Client: The target is RbfA, a 30S ribosome-binding factor from an unclassified Hydrogenobaculum, and the binder is a nanobody.

Target sequence: MSKQKDMLKRTIEKEVANILVKDIENIPGFVTVNGVLLSEDGKNVLISISVLEKDKEDAVLKRLQSARDYIRHLLAKRIKTKSLPKIDFVVSKED

Starting nanobody: DVQLVESGGGLVNPGGSLRLSCAASGRTSRIFAMGWFRQAPGKEREFVVAIIRIGDTRDAVSLEGRFTISRDNAKNTVYLQINSLRPEDTAVYYCASLFKVSEEISDDEDDYDYWGQGTLVTVSS

In silico complex, binder last:
Amino acid sequence: MSKQKDMLKRTIEKEVANILVKDIENIPGFVTVNGVLLSEDGKNVLISISVLEKDKEDAVLKRLQSARDYIRHLLAKRIKTKSLPKIDFVVSKED
Amino acid sequence: DVQLVESGGGLVNPGGSLRLSCAASGRTSRIFAMGWFRQAPGKEREFVVAIIRIGDTRDAVSLEGRFTISRDNAKNTVYLQINSLRPEDTAVYYCASLFKVSEEISDDEDDYDYWGQGTLVTVSS
């Protein structure tokens, strides 16, 4: 809706993708960030991912969910906002 | 992969209130949204309300806000608060889960992946 909300979504999408590639070790599959949903109140964000290896989807999701606080911490350093949304992950149903 | 169990149905007087629960188990981390549908005798199943994991909701416009959904993610449970009950609200209420991630919450029952067995709500006339 707002230009600022759309820019925040794009920034989160970009920075999370970079964090997953560069800063999170031992992800047991190849992860693509498909998109980001930001809640209406701006306090929560849901990150949609896909995993190339279908048999590794649950393991990847578990790894990313265990790292949510760390990923949010890294994201806070990269995004200069006074209130960083809480993050969560979901595997996209696209097959 | 996901099991949904509804509870809380029963007989209520017109104007009263009722709270339904739906507990999810299994591969719940894949659930994008959970929602409620209802089916009155002799009618097609219709969308009532749904909530996504990050809190945003969608409700059927015809119900005029009398139905409120909330979630408890720690328990993998959603709740349906039904206020100002009318005899027309008599139906079997079904909980359903939606995996497909979308900017807009689907109101199409064919998009929902797993369903509960239903719980009967009867509003006396």

Where does it sit?

Consultant: Across target strands carrying L37, L46 and V90, loops carrying E40 and K93, and a helix carrying E57, D58 and L61. All structures and binding outcomes here are computed, not measured. Numbering is sequential along each chain, not an antibody scheme.

Client: Judge D56L, in CDR2: does predicted binding drop?

Consultant: Yes, sharply. Despite the neighboring like charge, binder D56 rests against target S39 and E40 and hydrogen-bonds to the E40 backbone. Leucine's side chain cannot make that bond, which may be why the mutant has no reliable pose.

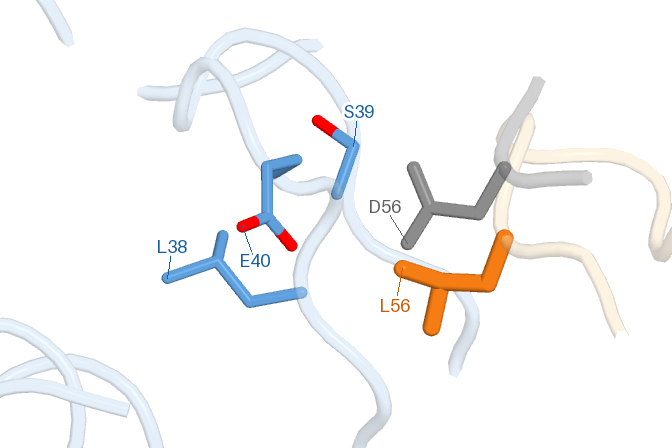
D56L beside target L38, S39 and E40, with the old side chain gray, the new one orange and target residues blue. Dashes in these pictures mark polar contacts in a single prediction; some don't hold up in repeat predictions, and the text doesn't count them.

Client: Assess whether R27I, in CDR1, damages binding.

Consultant: It does; predicted binding suffers badly. Binder R27 forms a salt bridge with target D58, and with isoleucine no dependable pose emerges. This acidic patch probably favors a positive partner.

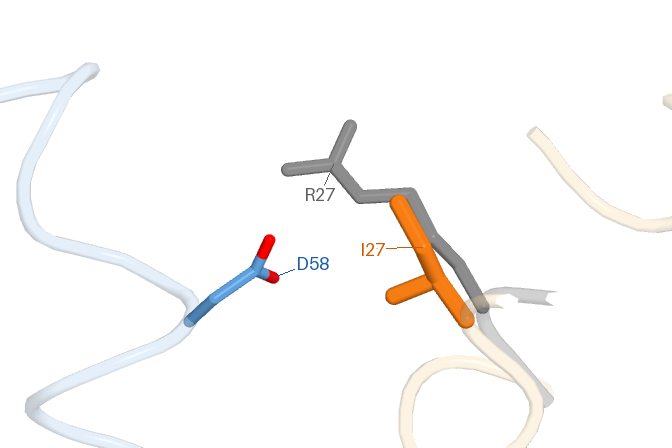
R27I with target D58.

Client: With F99D, in CDR3, is the binder stronger or weaker?

Consultant: Stronger, as predicted, so it becomes the baseline. Both side chains lie against target K93. Aspartate could complement lysine's charge, but no salt bridge appears, so the contacts leave the gain unexplained.

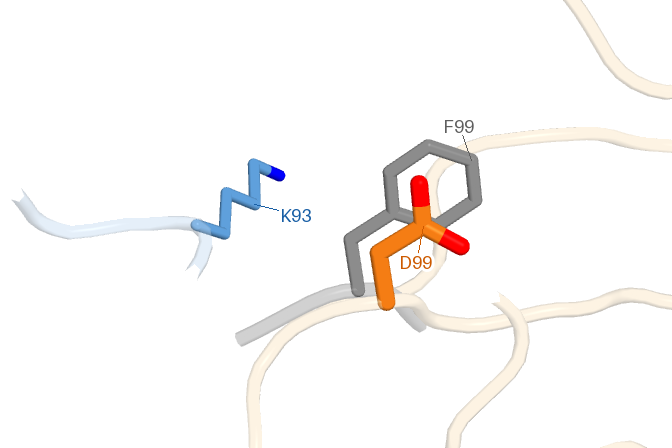
F99D with target K93.

Client: Choose one label for S29A, in CDR1: beneficial, detrimental or neutral.

Consultant: Beneficial in the prediction, and it joins F99D in the baseline. Serine touches target L61; alanine also meets D58 and V91 and makes a backbone-to-backbone hydrogen bond with V91. A small nonpolar side chain seems to let the loop settle closer. Binder R30 also reaches target K93, though binder R53 loses its salt bridge to target D88.

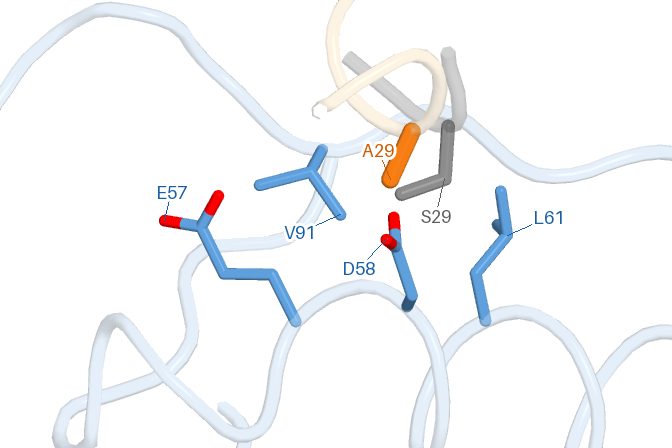
S29A with target E57, D58, L61 and V91, the old binder laid onto the new pose.

Client: Does predicted binding drop with S102M, in CDR3?

Consultant: No, it holds about steady, and the baseline stays. Serine and methionine both merely graze target L37, so the extra hydrophobic length apparently finds little to grip.

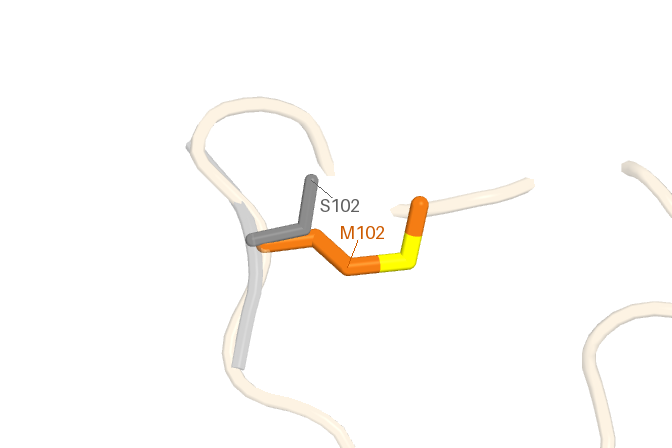
S102M, with no target residue close enough to draw.

Client: Does A29I damage binding?

Consultant: It does; predicted binding suffers greatly. Isoleucine touches target L61 and K62 but gives up alanine's contacts with D58 and V91, including the backbone bond. Its branched bulk probably holds the loop off the strand, and salt bridges gained elsewhere do not compensate.

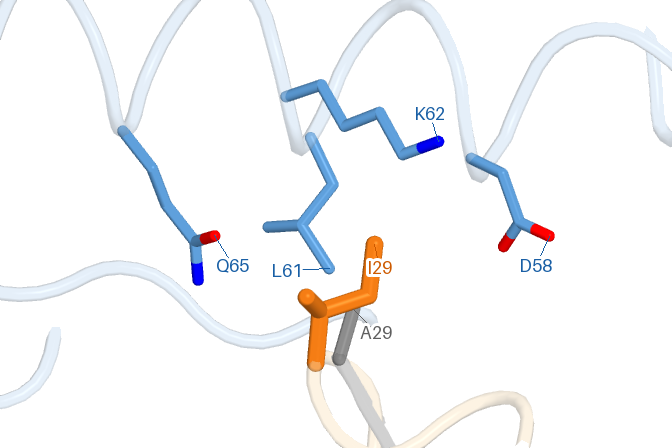
A29I with target D58, L61, K62 and Q65, the old binder laid onto the new pose.

Client: If A29S, I31T and D99F are made together, is the binder stronger or weaker?

Consultant: Much weaker, by prediction, with no trustworthy pose. The mutant undoes both retained substitutions and alters CDR1's I31, which only brushes target V90. Losing alanine's fit against target V91 may matter, but the blame cannot be apportioned.

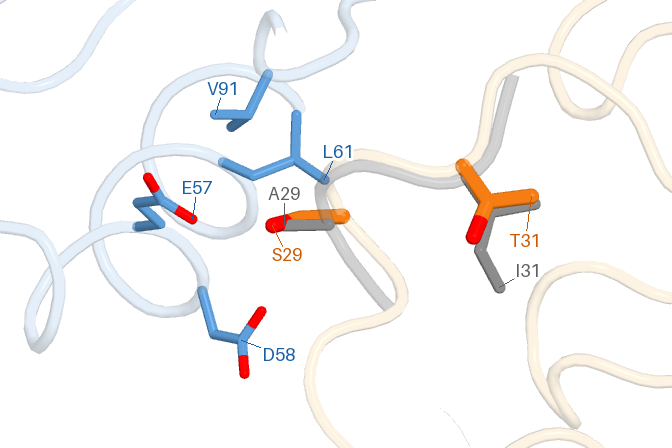
A29S and I31T with target E57, D58, L61 and V91, the mutant laid onto the earlier design's pose.

Client: How would you label I52N in CDR2, combined with D99F and E103D in CDR3?

Consultant: Beneficial, as modelled. Position 52 still skims target L37, and the restored F99 has no lasting target contact. The shorter D103 stays against target L37 but loses glutamate's salt bridge to K9, while binder I54 regains L37. No single substitution can take the credit. The baseline is now the starting nanobody with S29A, I52N and E103D.

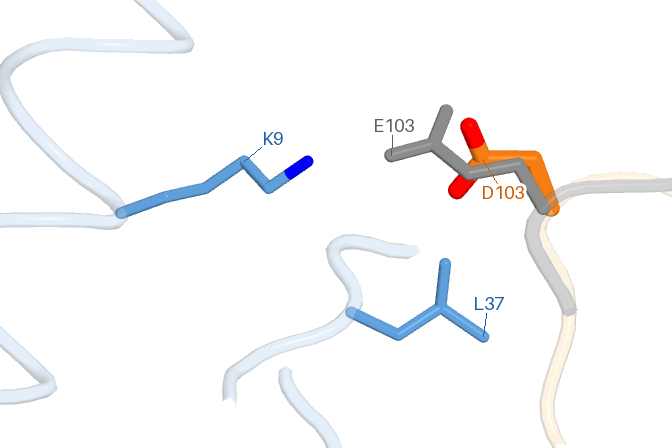
E103D with target K9 and L37.

Client: Judge G26N and T28H in CDR1, together with S102Y: does predicted binding drop?

Consultant: Yes, steeply. Positions 26 and 28 lose their faint contact with target D58, and tyrosine hardly reaches L37. Binder A29 also loses target E57 and D58, including a backbone hydrogen bond to D58. Larger neighbors may disturb CDR1, though the three substitutions cannot be separated.

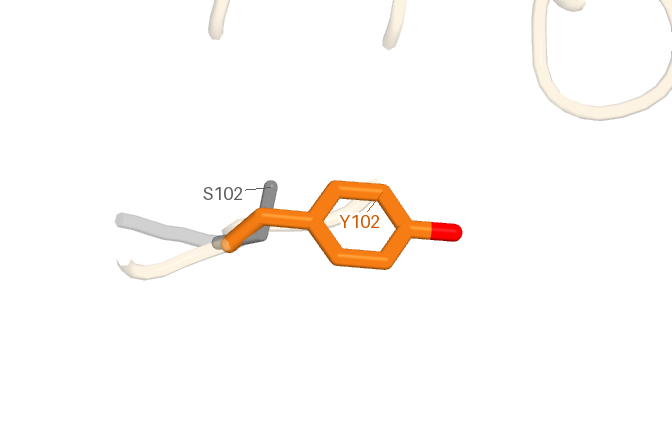
S102Y, with no target residue close enough to draw.

Client: Assess whether D56R harms binding.

Consultant: It does; predicted binding falls a long way. Opposite charges might seem attractive, yet arginine scarcely touches target E40, and aspartate's S39 contact and hydrogen bond to the E40 backbone vanish. Taken with D56L, this suggests that a short polar fit matters more here than charge.

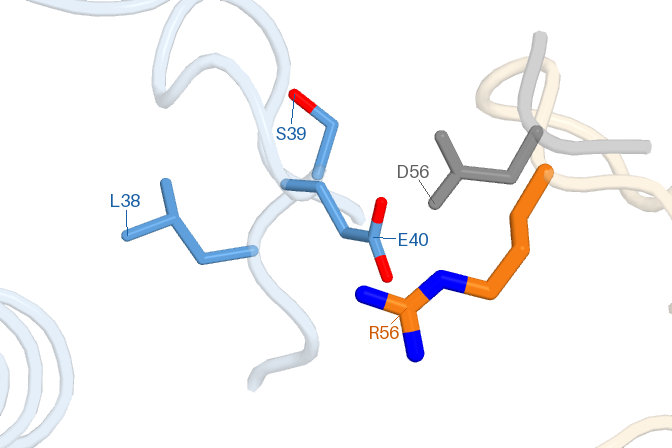
D56R with target L38, S39 and E40.

Client: Would R27K give a stronger or weaker binder?

Consultant: Neither; predicted binding is comparable, and the baseline stays. Binder R27 now hydrogen-bonds to the backbone of target K54, whereas lysine only brushes D58. That bond looks dispensable. Given R27I, the positive charge may be what counts.

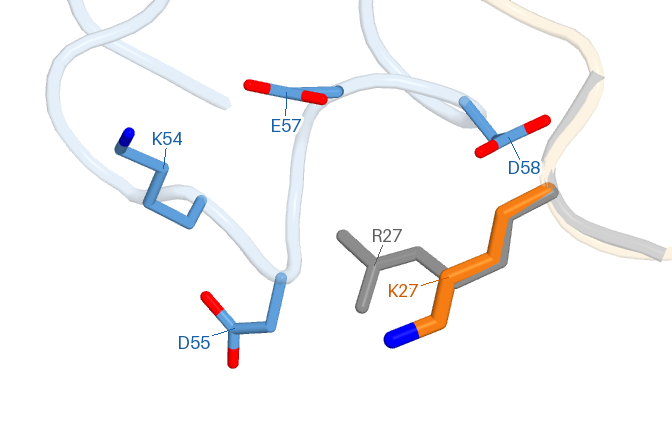
R27K with target K54, D55, E57 and D58.

Client: Choose a label for R27N, A29Y and I31L together, all in CDR1.

Consultant: Strongly detrimental in the prediction. Asparagine loses the bond to target K54, and leucine, like isoleucine, just grazes V90. Tyrosine still touches target D58, L61 and V91, but alanine's backbone hydrogen bonds disappear. Crowding at 29 and lost charge at 27 are plausible causes, neither isolated here.

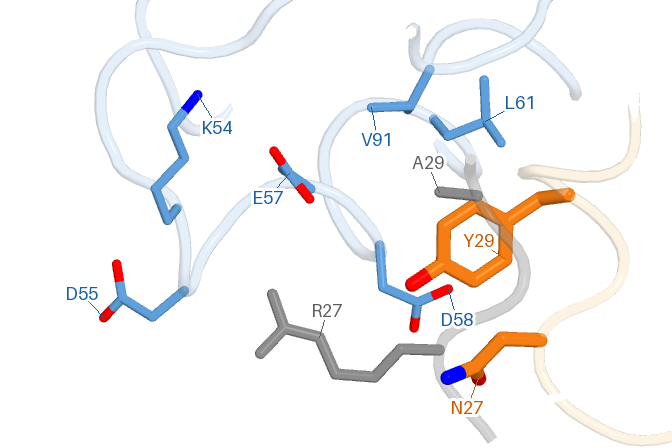
A29Y and R27N with target K54, D55, E57, D58, L61 and V91.

Client: Does predicted binding drop with R53Y, in CDR2?

Consultant: Yes, heavily. Binder R53 lies against target L46 and V90; tyrosine keeps L46 but trades V90 for D88. Binder A29 also loses target E57, L61 and its bond to D58. A rigid ring in place of a flexible chain may unseat the neighboring loop.

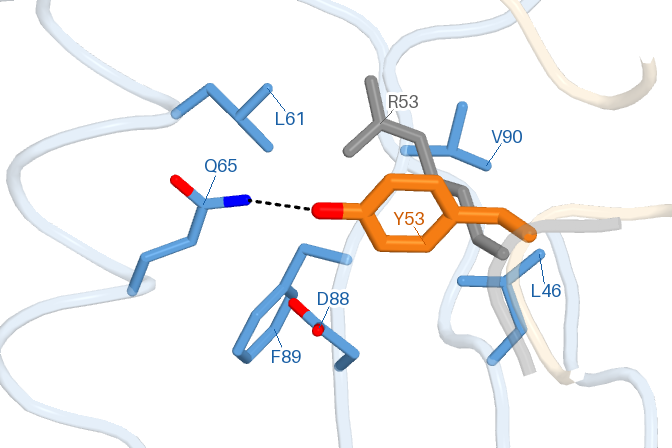
R53Y with target L46, L61, Q65, D88, F89 and V90.

Client: Does I54T, in CDR2, damage binding?

Consultant: It does; predicted binding suffers severely. Binder I54 nestles among target L37, S39, N44, V45 and L46. The smaller, more polar threonine keeps no steady contact and the pose shifts, suggesting that isoleucine is a hydrophobic anchor.

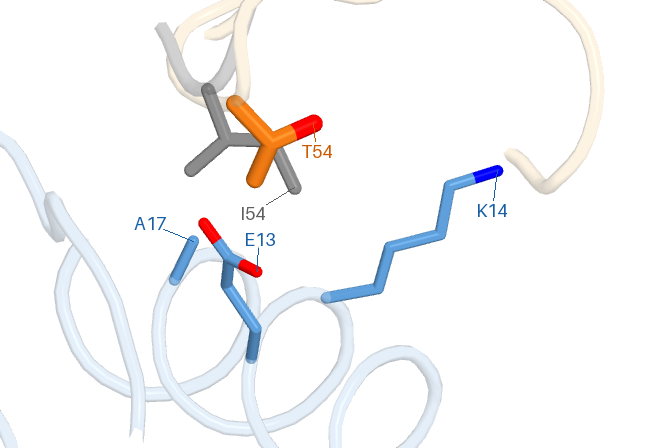
I54T with target E13, K14 and A17, the old binder laid onto the new pose.

Client: With R30Y, in CDR1, is the binder stronger or weaker?

Consultant: Far weaker, as computed. Binder R30 forms a salt bridge with target E57 and leans on V91 and K93. Tyrosine keeps V91 and hydrogen-bonds to D58, but the bridge goes, as does binder A29's hold on target E57 and D58. The acidic helix seems to need arginine's charge and reach.

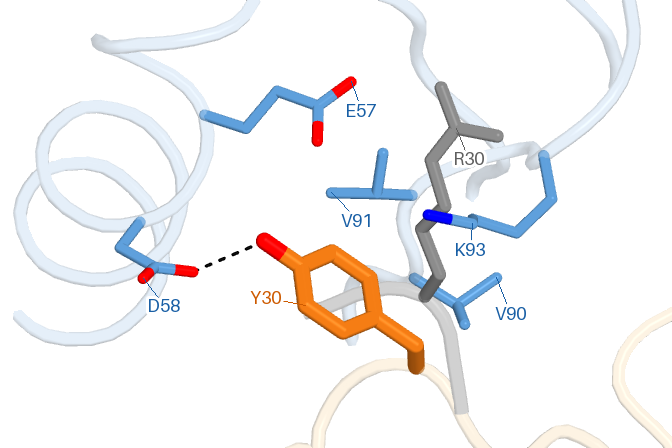
R30Y with target E57, D58, V90, V91 and K93.

Client: And your label for N52S?

Consultant: Detrimental in the prediction, so the baseline stays. Asparagine's light touch on target L37 disappears with serine. Binder I54 loses target V45, and binder D103 loses L37. Asparagine may help position these residues, since its own contact explains little.

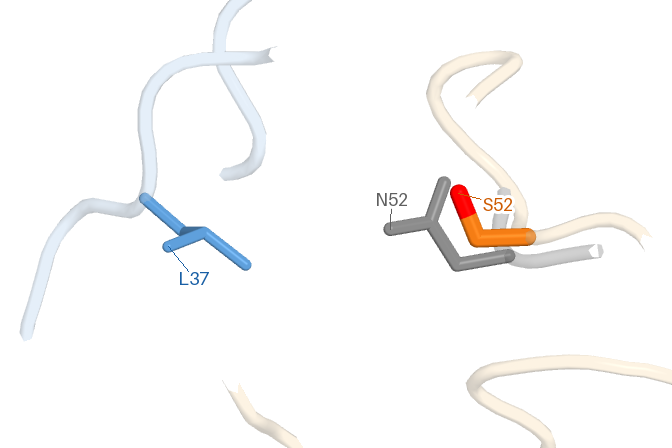
N52S with target L37.

Client: Which design comes out best overall?

Consultant: The one carrying S29A, I52N and E103D. It is predicted to bind far better than the starting nanobody, with a confidently modelled interface.

Final sequence: DVQLVESGGGLVNPGGSLRLSCAASGRTARIFAMGWFRQAPGKEREFVVAINRIGDTRDAVSLEGRFTISRDNAKNTVYLQINSLRPEDTAVYYCASLFKVSDEISDDEDDYDYWGQGTLVTVSS

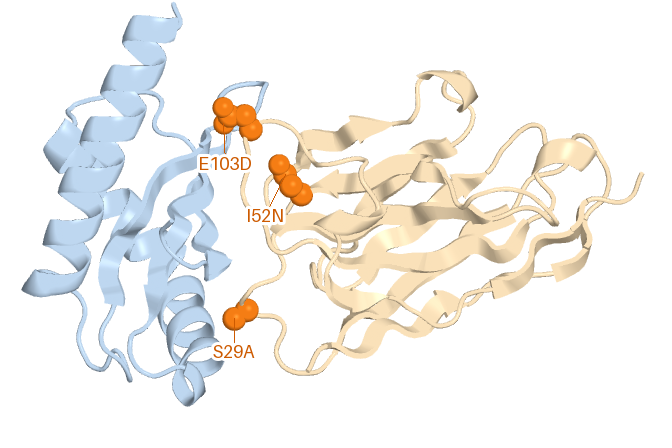
The final complex, with the target pale blue, the binder pale orange and side chains that differ from the start as orange spheres.

Client: What does this target want from a binder?

Consultant: The predictions favor an interface carried by CDR1 and CDR2. In CDR1, that means alanine at 29, with backbone bonds to target D58 and V91, arginine at 30 facing target E57, and arginine or lysine at 27. Binder F32 stays against target L37 and L46, though it is untested.

In CDR2, they favor hydrophobic I54 on the target's L37 and L46 patch, flexible R53 across target L46 and V90, short polar D56 at the target's E40 backbone, and asparagine over serine at 52. CDR3 contributes mainly D103 against target L37.

They disfavor bulk at 29, losing the positive charge at 27 or 30, tyrosine at 53, a smaller polar residue at 54, and leucine or arginine at 56.